Designing a nanobody against a UPF0033 domain-containing protein

The target is a UPF0033 domain-containing protein from Hyphomicrobiales.

Target sequence: MPVDADPGKPGSEQPDSDQPDSDLPRLLDLKGLKCPLPALHTRRALERATPGQRFEVVCTDPMAVIDIPHLVRQLGDIVESSERRAVELVFRIRKA

Starting nanobody, numbered sequentially along the chain: QVQLVESGGGLVQAGGSLRLSCAASGRTSSILYMGWFRQAPGKEREFVAAILMIGDGTYYADSVKGRFTISRDNAKNTVYLQMNSLKPEDTAVYYCAAAKIPYGPGYDESEYDYWGQGTQVTVSS

Structure prediction before any mutation:
Amino acid sequence: MPVDADPGKPGSEQPDSDQPDSDLPRLLDLKGLKCPLPALHTRRALERATPGQRFEVVCTDPMAVIDIPHLVRQLGDIVESSERRAVELVFRIRKA
Amino acid sequence: QVQLVESGGGLVQAGGSLRLSCAASGRTSSILYMGWFRQAPGKEREFVAAILMIGDGTYYADSVKGRFTISRDNAKNTVYLQMNSLKPEDTAVYYCAAAKIPYGPGYDESEYDYWGQGTQVTVSS
Repeated sequence: MPVDADPGKPGSEQPDSDQPDSDLPRLLDLKGLKCPLPALHTRRALERATPGQRFEVVCTDPMAVIDIPHLVRQLGDIVESSERRAVELVFRIRKA
Repeated sequence: QVQLVESGGGLVQAGGSLRLSCAASGRTSSILYMGWFRQAPGKEREFVAAILMIGDGTYYADSVKGRFTISRDNAKNTVYLQMNSLKPEDTAVYYCAAAKIPYGPGYDESEYDYWGQGTQVTVSS
């Protein structure tokens, strides 16, 4: 009998920090922070990440357009895409 | 995904001025850096100028500093190259280029993902 048989399901994927899911990006909301803070926060996140972990980094400091790609290349990780949204910069990054 | 169309080329006398435009269409919000390159007959294509599409960064080749100005109008997804005090050695096909990720200052054409077809600038004596 196929009960709704996952009553032990732990709930949701989102709050589980020990569940490295390469397909679910972690939001790094860095709006309002200025150089060098967006890069420092992004470095810290990438250094703690497991391979395949994805991040969505959201910034408002125009210097992030230079700082984030440079940092990611320096670490050997991957910028998968970028986007300008009015006053925001968004970088989608994957830990290699 | 992104198309670039240059305009504004033509024939001008030495000492004159000309303004090039590059209109971008498609997924333009993914473009963070745009630039101009030029290629004279028998020479390799060379960097002219580049601009960040956000913030204040502009960059110029030494040969054009003080004479050329790059600017942008993000509402029109357009980049301009104002060329003043033109010399015969500025004669070339001018290409607009765009990059998704600005990994460097944009001098190397390999950093650019999209290219226009070019517009001819001819400076006569």

Every structure and every change in binding described here is computed, and none is measured.

How would binding shift if the binder took on I101->M in CDR3? It is predicted to weaken. The starting isoleucine rests against the target's P69, in a helix, and V79, in a strand. With methionine, the binder has no reliably predicted placement, so there are no new contacts to compare. A compact, branched side chain may suit this nonpolar spot better than a long, flexible one. The starting design remains the running best.

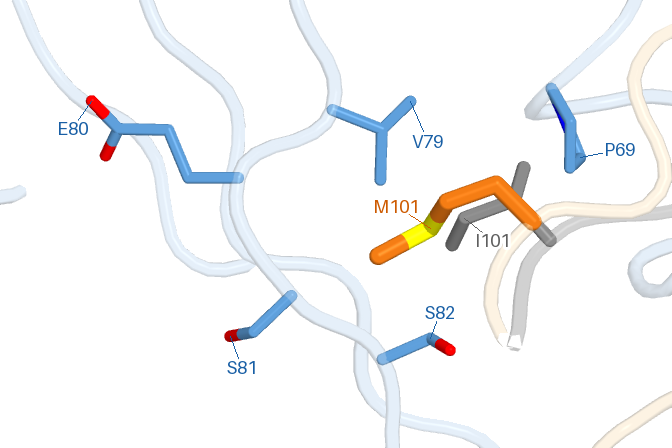
The binder's I101->M near the target's P69, V79 and S82, with the old side chain in gray, the new one in orange and target residues in blue. In every panel, a dashed line is a polar contact in that particular model; the description keeps to bonds found in a majority of the models.

How does Y103->P, also in CDR3, alter the way the binder recognises the target? Predicted recognition worsens. The tyrosine lies against the target's P69 and R73, and the proline design yields no trustworthy arrangement of the two proteins. Proline both removes a broad aromatic face and restricts the backbone, and either could be responsible. Y103 stays.

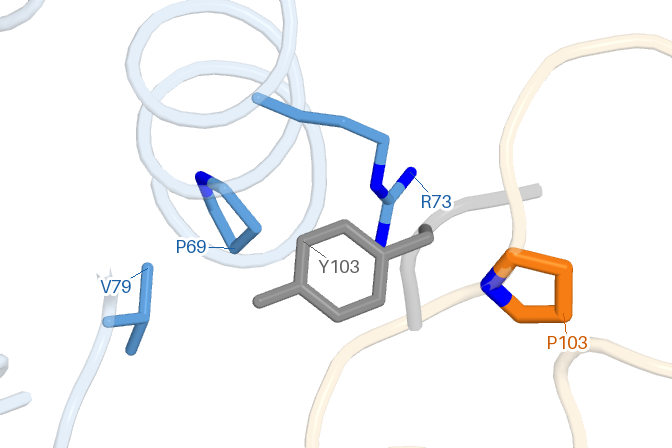
The binder's Y103->P near the target's P69, R73 and V79.

Where does I54->F in CDR2 belong: stronger binder, weaker binder, or no change? It is predicted to be a much stronger binder. Isoleucine touches the target's V65 and L89. Phenylalanine keeps those partners and extends to P62, R84, V87 and E88, spanning helix, strand and loop. Even charged residues have nonpolar stretches that a ring can lean on, and the ring probably covers a surface that isoleucine leaves partly bare. This design becomes the running best.

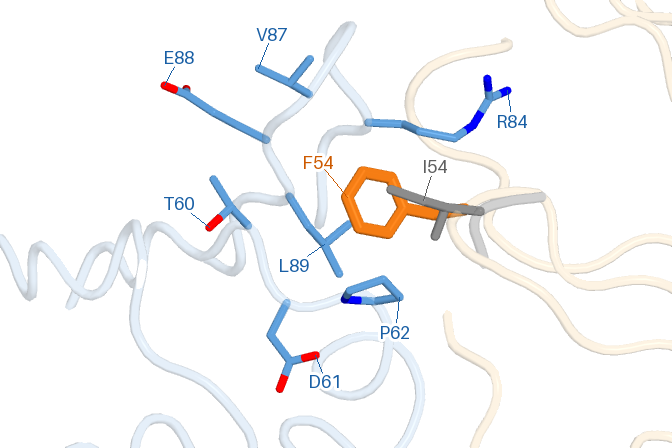
The binder's I54->F near the target's P62, R84, V87, E88 and L89.

Is M53->L, next door in CDR2, good or bad for binding? Good, according to the prediction. Both side chains lean on the target's R84, so the contacts alone do not explain the gain. Leucine has fewer ways to flex than methionine and may settle against the arginine's hydrocarbon stem at less cost. The running best now carries both L53 and F54.

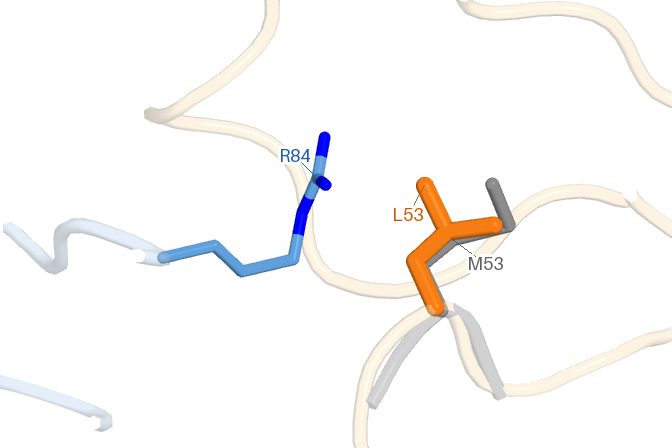
The binder's M53->L beside the target's R84.

Would you agree that I101->A in CDR3 makes a better binder than the running best? The prediction disagrees, and by a wide margin. Alanine still meets the target's P69 but no longer reaches V79, and the binder's F54 loses touch with the target's R84. New backbone hydrogen bonds from the binder's S30 and K100 to the target's S82 do not make up for it. Taken with the methionine result, this suggests that the site needs both isoleucine's bulk and its shape. I101 is kept.

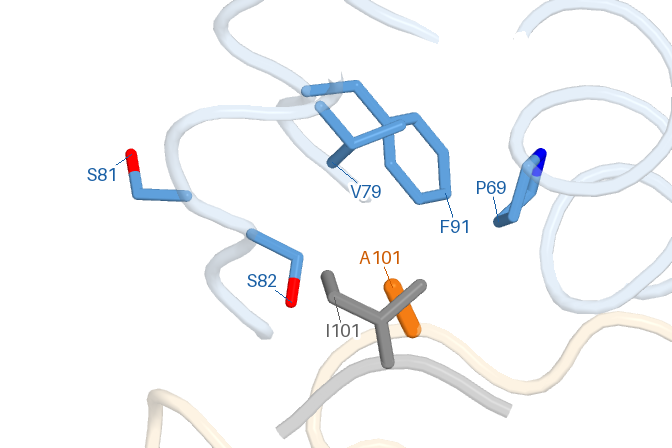
The binder's I101->A near the target's P69, V79 and F91.

What would happen to binding with S29->A in CDR1? It would probably stay about the same. The binder's S29 forms a backbone-to-backbone hydrogen bond with the target's R84, and alanine forms it too. Such a bond does not use the serine hydroxyl, which is probably why its removal matters so little. With no clear gain, the running best keeps S29.

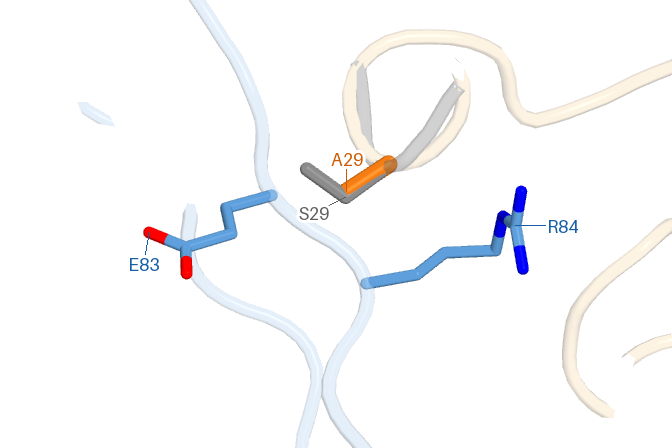
The binder's S29->A near the target's E83 and R84.

How does recognition of the target respond to Y103->F in CDR3? It is predicted to worsen. Phenylalanine retains the contacts with the target's P69 and R73 and even adds V79, so lost packing is not the explanation. The only chemical difference is tyrosine's hydroxyl, which may suit a partly exposed position beside an arginine, although no specific hydrogen bond is evident. The tyrosine remains.

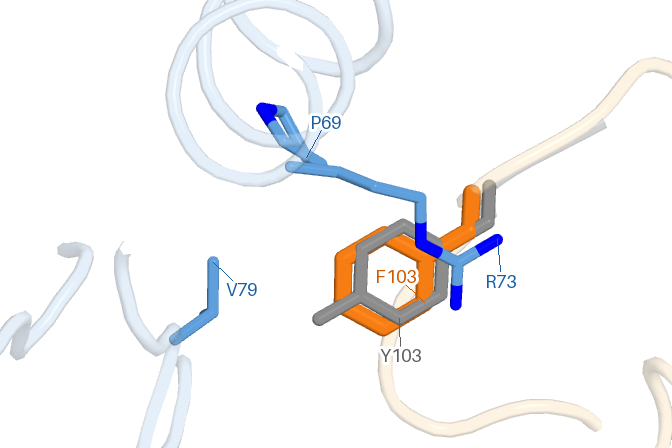
The binder's Y103->F near the target's P69, R73 and V79.

Does F54->T in CDR2 give a stronger binder, a weaker one, or no change? A far weaker one is predicted. Threonine holds on to the target's V65 and L89 but gives up P62, R84, V87 and E88. It is small and partly polar, and it seems unable to cover the surface that the ring spans. F54 stays in the running best.

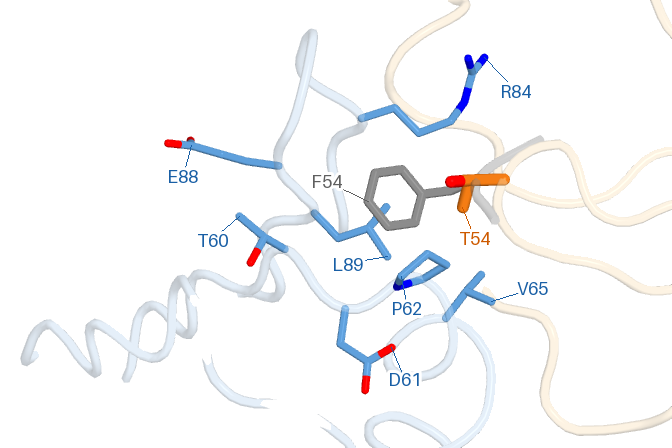
The binder's F54->T near the target's P62, V65, R84, E88 and L89.

Is K100->S in CDR3 good or bad for binding? It is predicted to be bad. In the running best, the lysine only grazes the target's S82. The serine design has backbone hydrogen bonds to S82 from both position 100 and the binder's S30, so the contacts do not account for the decline. Lysine might help through its charge or by supporting the loop, but that is conjecture. K100 is retained.

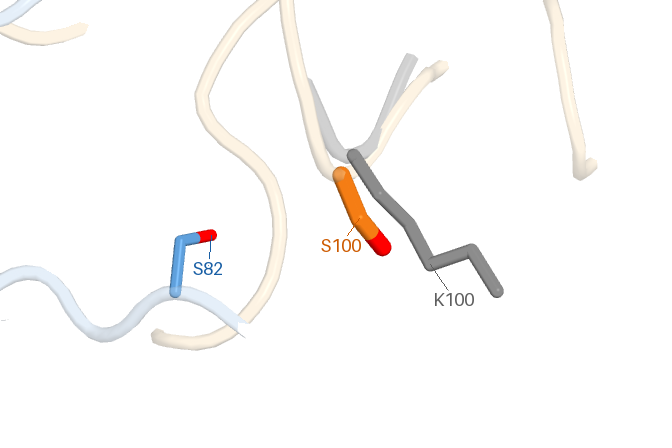
The binder's K100->S beside the target's S82.

Suppose someone claims that L32->F in CDR1 improves on the running best: would you agree? The prediction says otherwise, with much weaker binding. Leucine nestles among the target's V65, S82, R84, L89 and F91, where the helix meets the strands. With phenylalanine, no dependable binding arrangement emerges. The likely reason is that leucine already fills this hollow, leaving too little room for a rigid ring. The running best keeps L32.

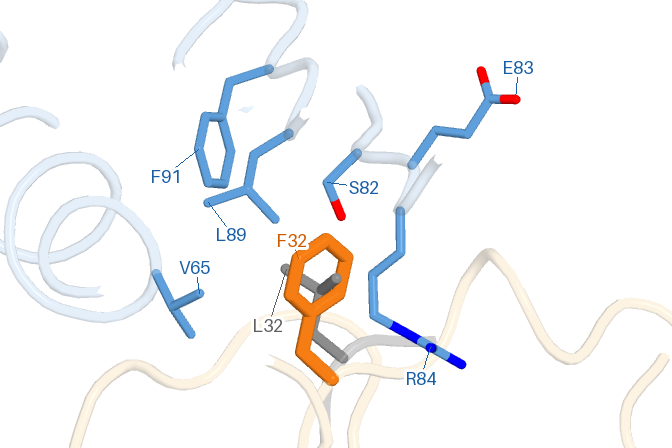
The binder's L32->F near the target's V65, S82, R84, L89 and F91.

How would binding move if the binder adopted L52->I in CDR2? It would likely weaken. Leucine touches the target's I66, while isoleucine touches both V65 and I66. The binder's K100 gains a backbone hydrogen bond to the target's S82, but its F54 slips off the target's R84. The two side chains are the same size, so branching closer to the backbone may nudge CDR2 out of its preferred position. L52 stays.

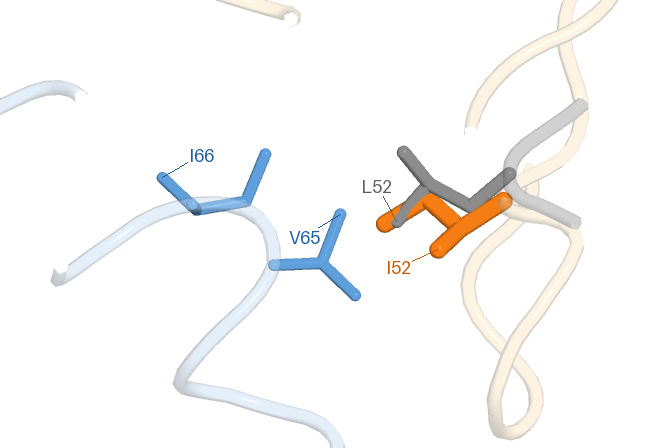
The binder's L52->I near the target's V65 and I66.

What does F54->I in CDR2 do to recognition of the target? Predicted recognition becomes far worse. Restoring the original residue shrinks its reach to the target's V65 and L89, and the binder's L32 also loses contact with L89. The backbone hydrogen bond from the binder's K100 to the target's S82 appears without rescuing the design. The ring's advantage therefore holds with leucine at position 53, as it does with methionine there, and F54 is kept.

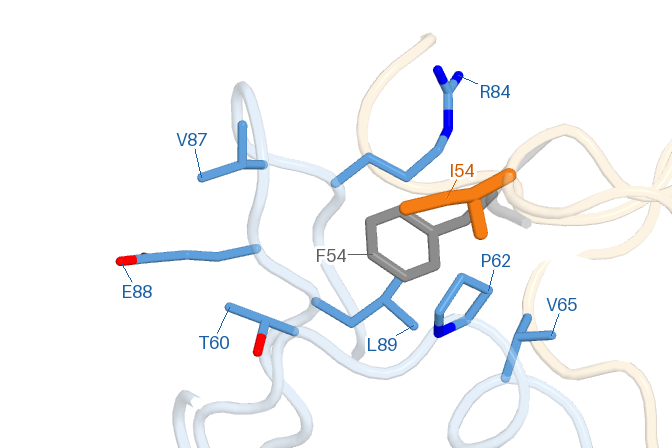
The binder's F54->I near the target's P62, V65, R84, V87, E88 and L89.

Would you sort F54->L in CDR2 as stronger, weaker, or unchanged? The prediction makes it much weaker. Leucine reaches the target's P62 as well as V65 and L89, yet misses R84, V87 and E88. Again the binder's K100 gains its backbone bond to the target's S82. With threonine, isoleucine and leucine all falling well short, the site appears to need the breadth of a flat ring as well as nonpolar character. The running best is unchanged.

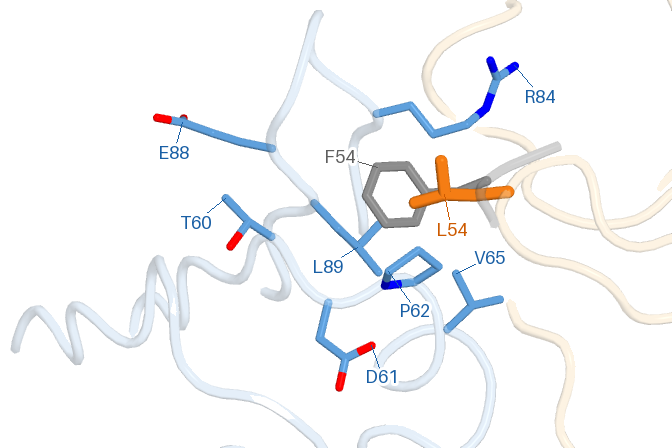
The binder's F54->L near the target's P62, V65, R84, E88 and L89.

Does L52->Y in CDR2 help or harm binding? It is expected to harm it. Tyrosine adds the target's V65 to the existing I66 contact, and the binder's S30 and K100 form backbone hydrogen bonds to the target's S82. However, the binder's F54 parts from the target's R84, and its P102 from V65. As with isoleucine, a different shape here seems to gain a local contact while unsettling the fit nearby. Leucine is retained.

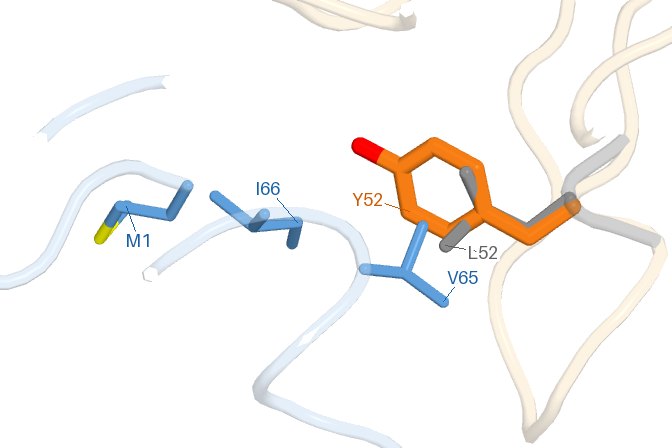
The binder's L52->Y near the target's V65 and I66.

Is it fair to claim that G55->D in CDR2 beats the running best? No, it is predicted to bind far less well. Glycine just brushes the target's P62, whereas aspartate presses against it, putting a charge beside a nonpolar ring. The binder's F54 loses the target's R84, and the binder's framework residue R72 comes close to that same arginine, pairing like charges. Added contacts from the binder's K100 and Y103, to the target's S82 and V79 respectively, do not compensate. The loop may also depend on backbone angles that glycine adopts easily. G55 stays.

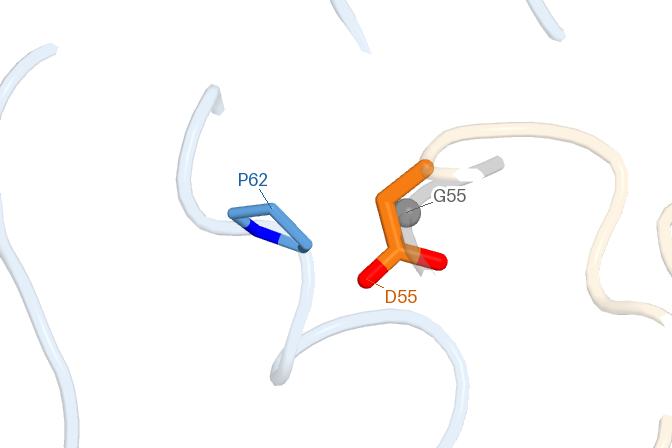
The binder's G55->D beside the target's P62.

Which way would binding go with Y103->M in CDR3? It would probably weaken sharply. Methionine keeps the contact with the target's R73 but loses P69, even as the binder's K100 gains its backbone bond to the target's S82. A flat ring seems better able to lie across both helix residues than a slender chain, and the phenylalanine result suggests that the hydroxyl matters too. The running best keeps Y103.

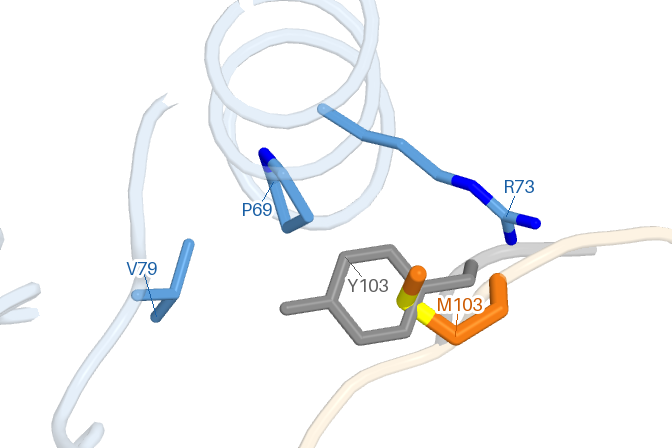
The binder's Y103->M near the target's P69, R73 and V79.

How does L53->Y in CDR2 affect recognition of the target? It is predicted to deteriorate greatly. Tyrosine lies against the target's R84 just as leucine does, but the surroundings shift. The binder's L32 loses the target's V65, and its F54 trades the target's R84 for T60, while its K100 picks up the backbone bond to S82. A bulky ring here may displace neighbours that are already well seated. L53 remains.

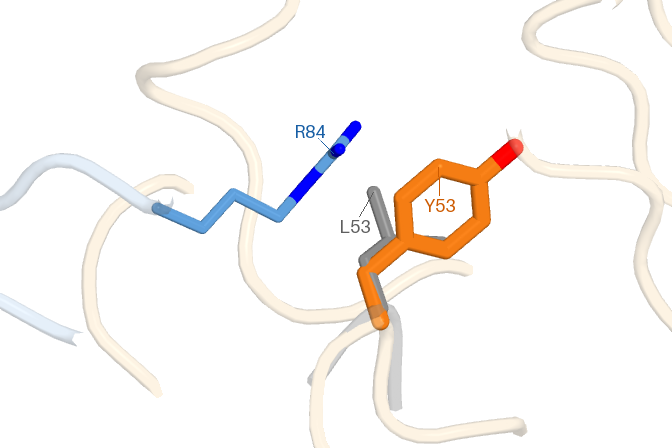
The binder's L53->Y beside the target's R84.

Is P102->L in CDR3 a case of stronger binding, weaker binding, or no change? Weaker binding is predicted. Proline sits against the target's V65, while leucine, though larger, only skims V65 and P69. The binder's L52 also loses the target's I66. New contacts from the binder's F54, K100 and I101, to the target's T60, S82 and F91 respectively, are not enough. Proline's rigidity probably helps shape the loop between I101 and Y103, and it stays in the running best.

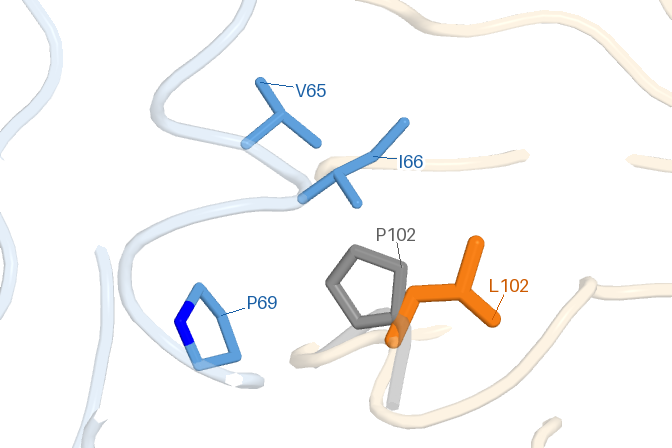
The binder's P102->L near the target's V65, I66 and P69.

Is Y33->L in CDR1 good or bad for binding? The prediction is that it is good. Neither side chain makes a lasting contact with the target, and the only interface difference is that the binder's P102 no longer rests on the target's V65. The contacts thus leave the gain unexplained. Position 33 adjoins the binder's deeply seated L32, so a smaller side chain may let the loops settle more comfortably. This design becomes the running best.

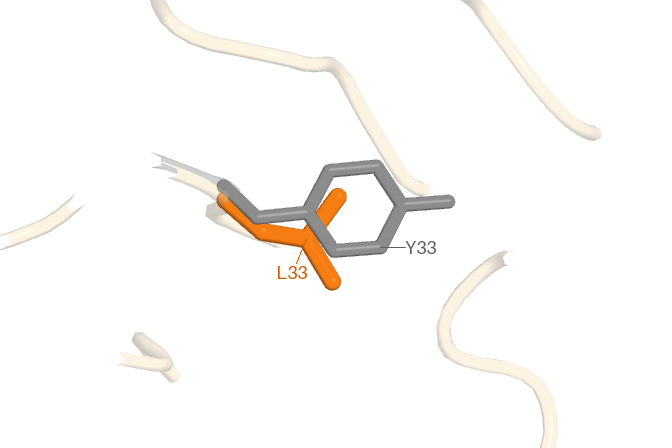
The binder's Y33->L, with no target residue close enough to be drawn.

The best design overall combines Y33->L, M53->L and I54->F. It is predicted to bind far better than the starting nanobody, and its interface is modelled with confidence.

Final sequence: QVQLVESGGGLVQAGGSLRLSCAASGRTSSILLMGWFRQAPGKEREFVAAILLFGDGTYYADSVKGRFTISRDNAKNTVYLQMNSLKPEDTAVYYCAAAKIPYGPGYDESEYDYWGQGTQVTVSS

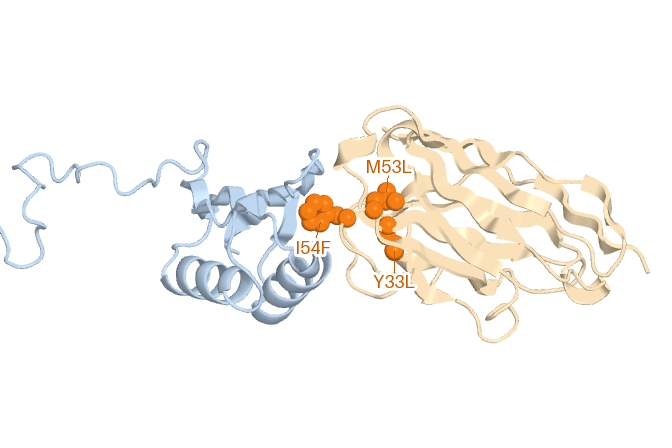
The whole final complex, with the target in pale blue, the binder in pale orange and the side chains that differ from the start as orange spheres.

Against this target, the predictions favor closely fitted nonpolar side chains on the surface where its helix meets its strands. The largest predicted gain comes from phenylalanine at binder position 54, which in the final design covers the target's P62, V65, V87, E88 and L89. Leucine is favored at 32, in the hollow lined by the target's V65, L89 and F91, at 52 against V65 and I66, and at 53 against R84. In CDR3, the preference is for isoleucine at 101, over the target's P69 and V79, and tyrosine at 103, over P69 and R73.

The binder's CDR1 adds backbone hydrogen bonds, from T28, S29 and I31 to the target's R84 and from S30 to S82, and position 29 tolerates alanine. Positions with little direct contact matter too, with the predictions favoring leucine at 33, glycine at 55, lysine at 100 and proline at 102.

They argue against smaller side chains at binder positions 54 and 101, against the rings tried at 32, 52 and 53, against replacing Y103, and against aspartate at 55. They also caution against trusting an extra contact on its own, since many designs that gain a hydrogen bond to the target's S82 are still predicted to bind less well.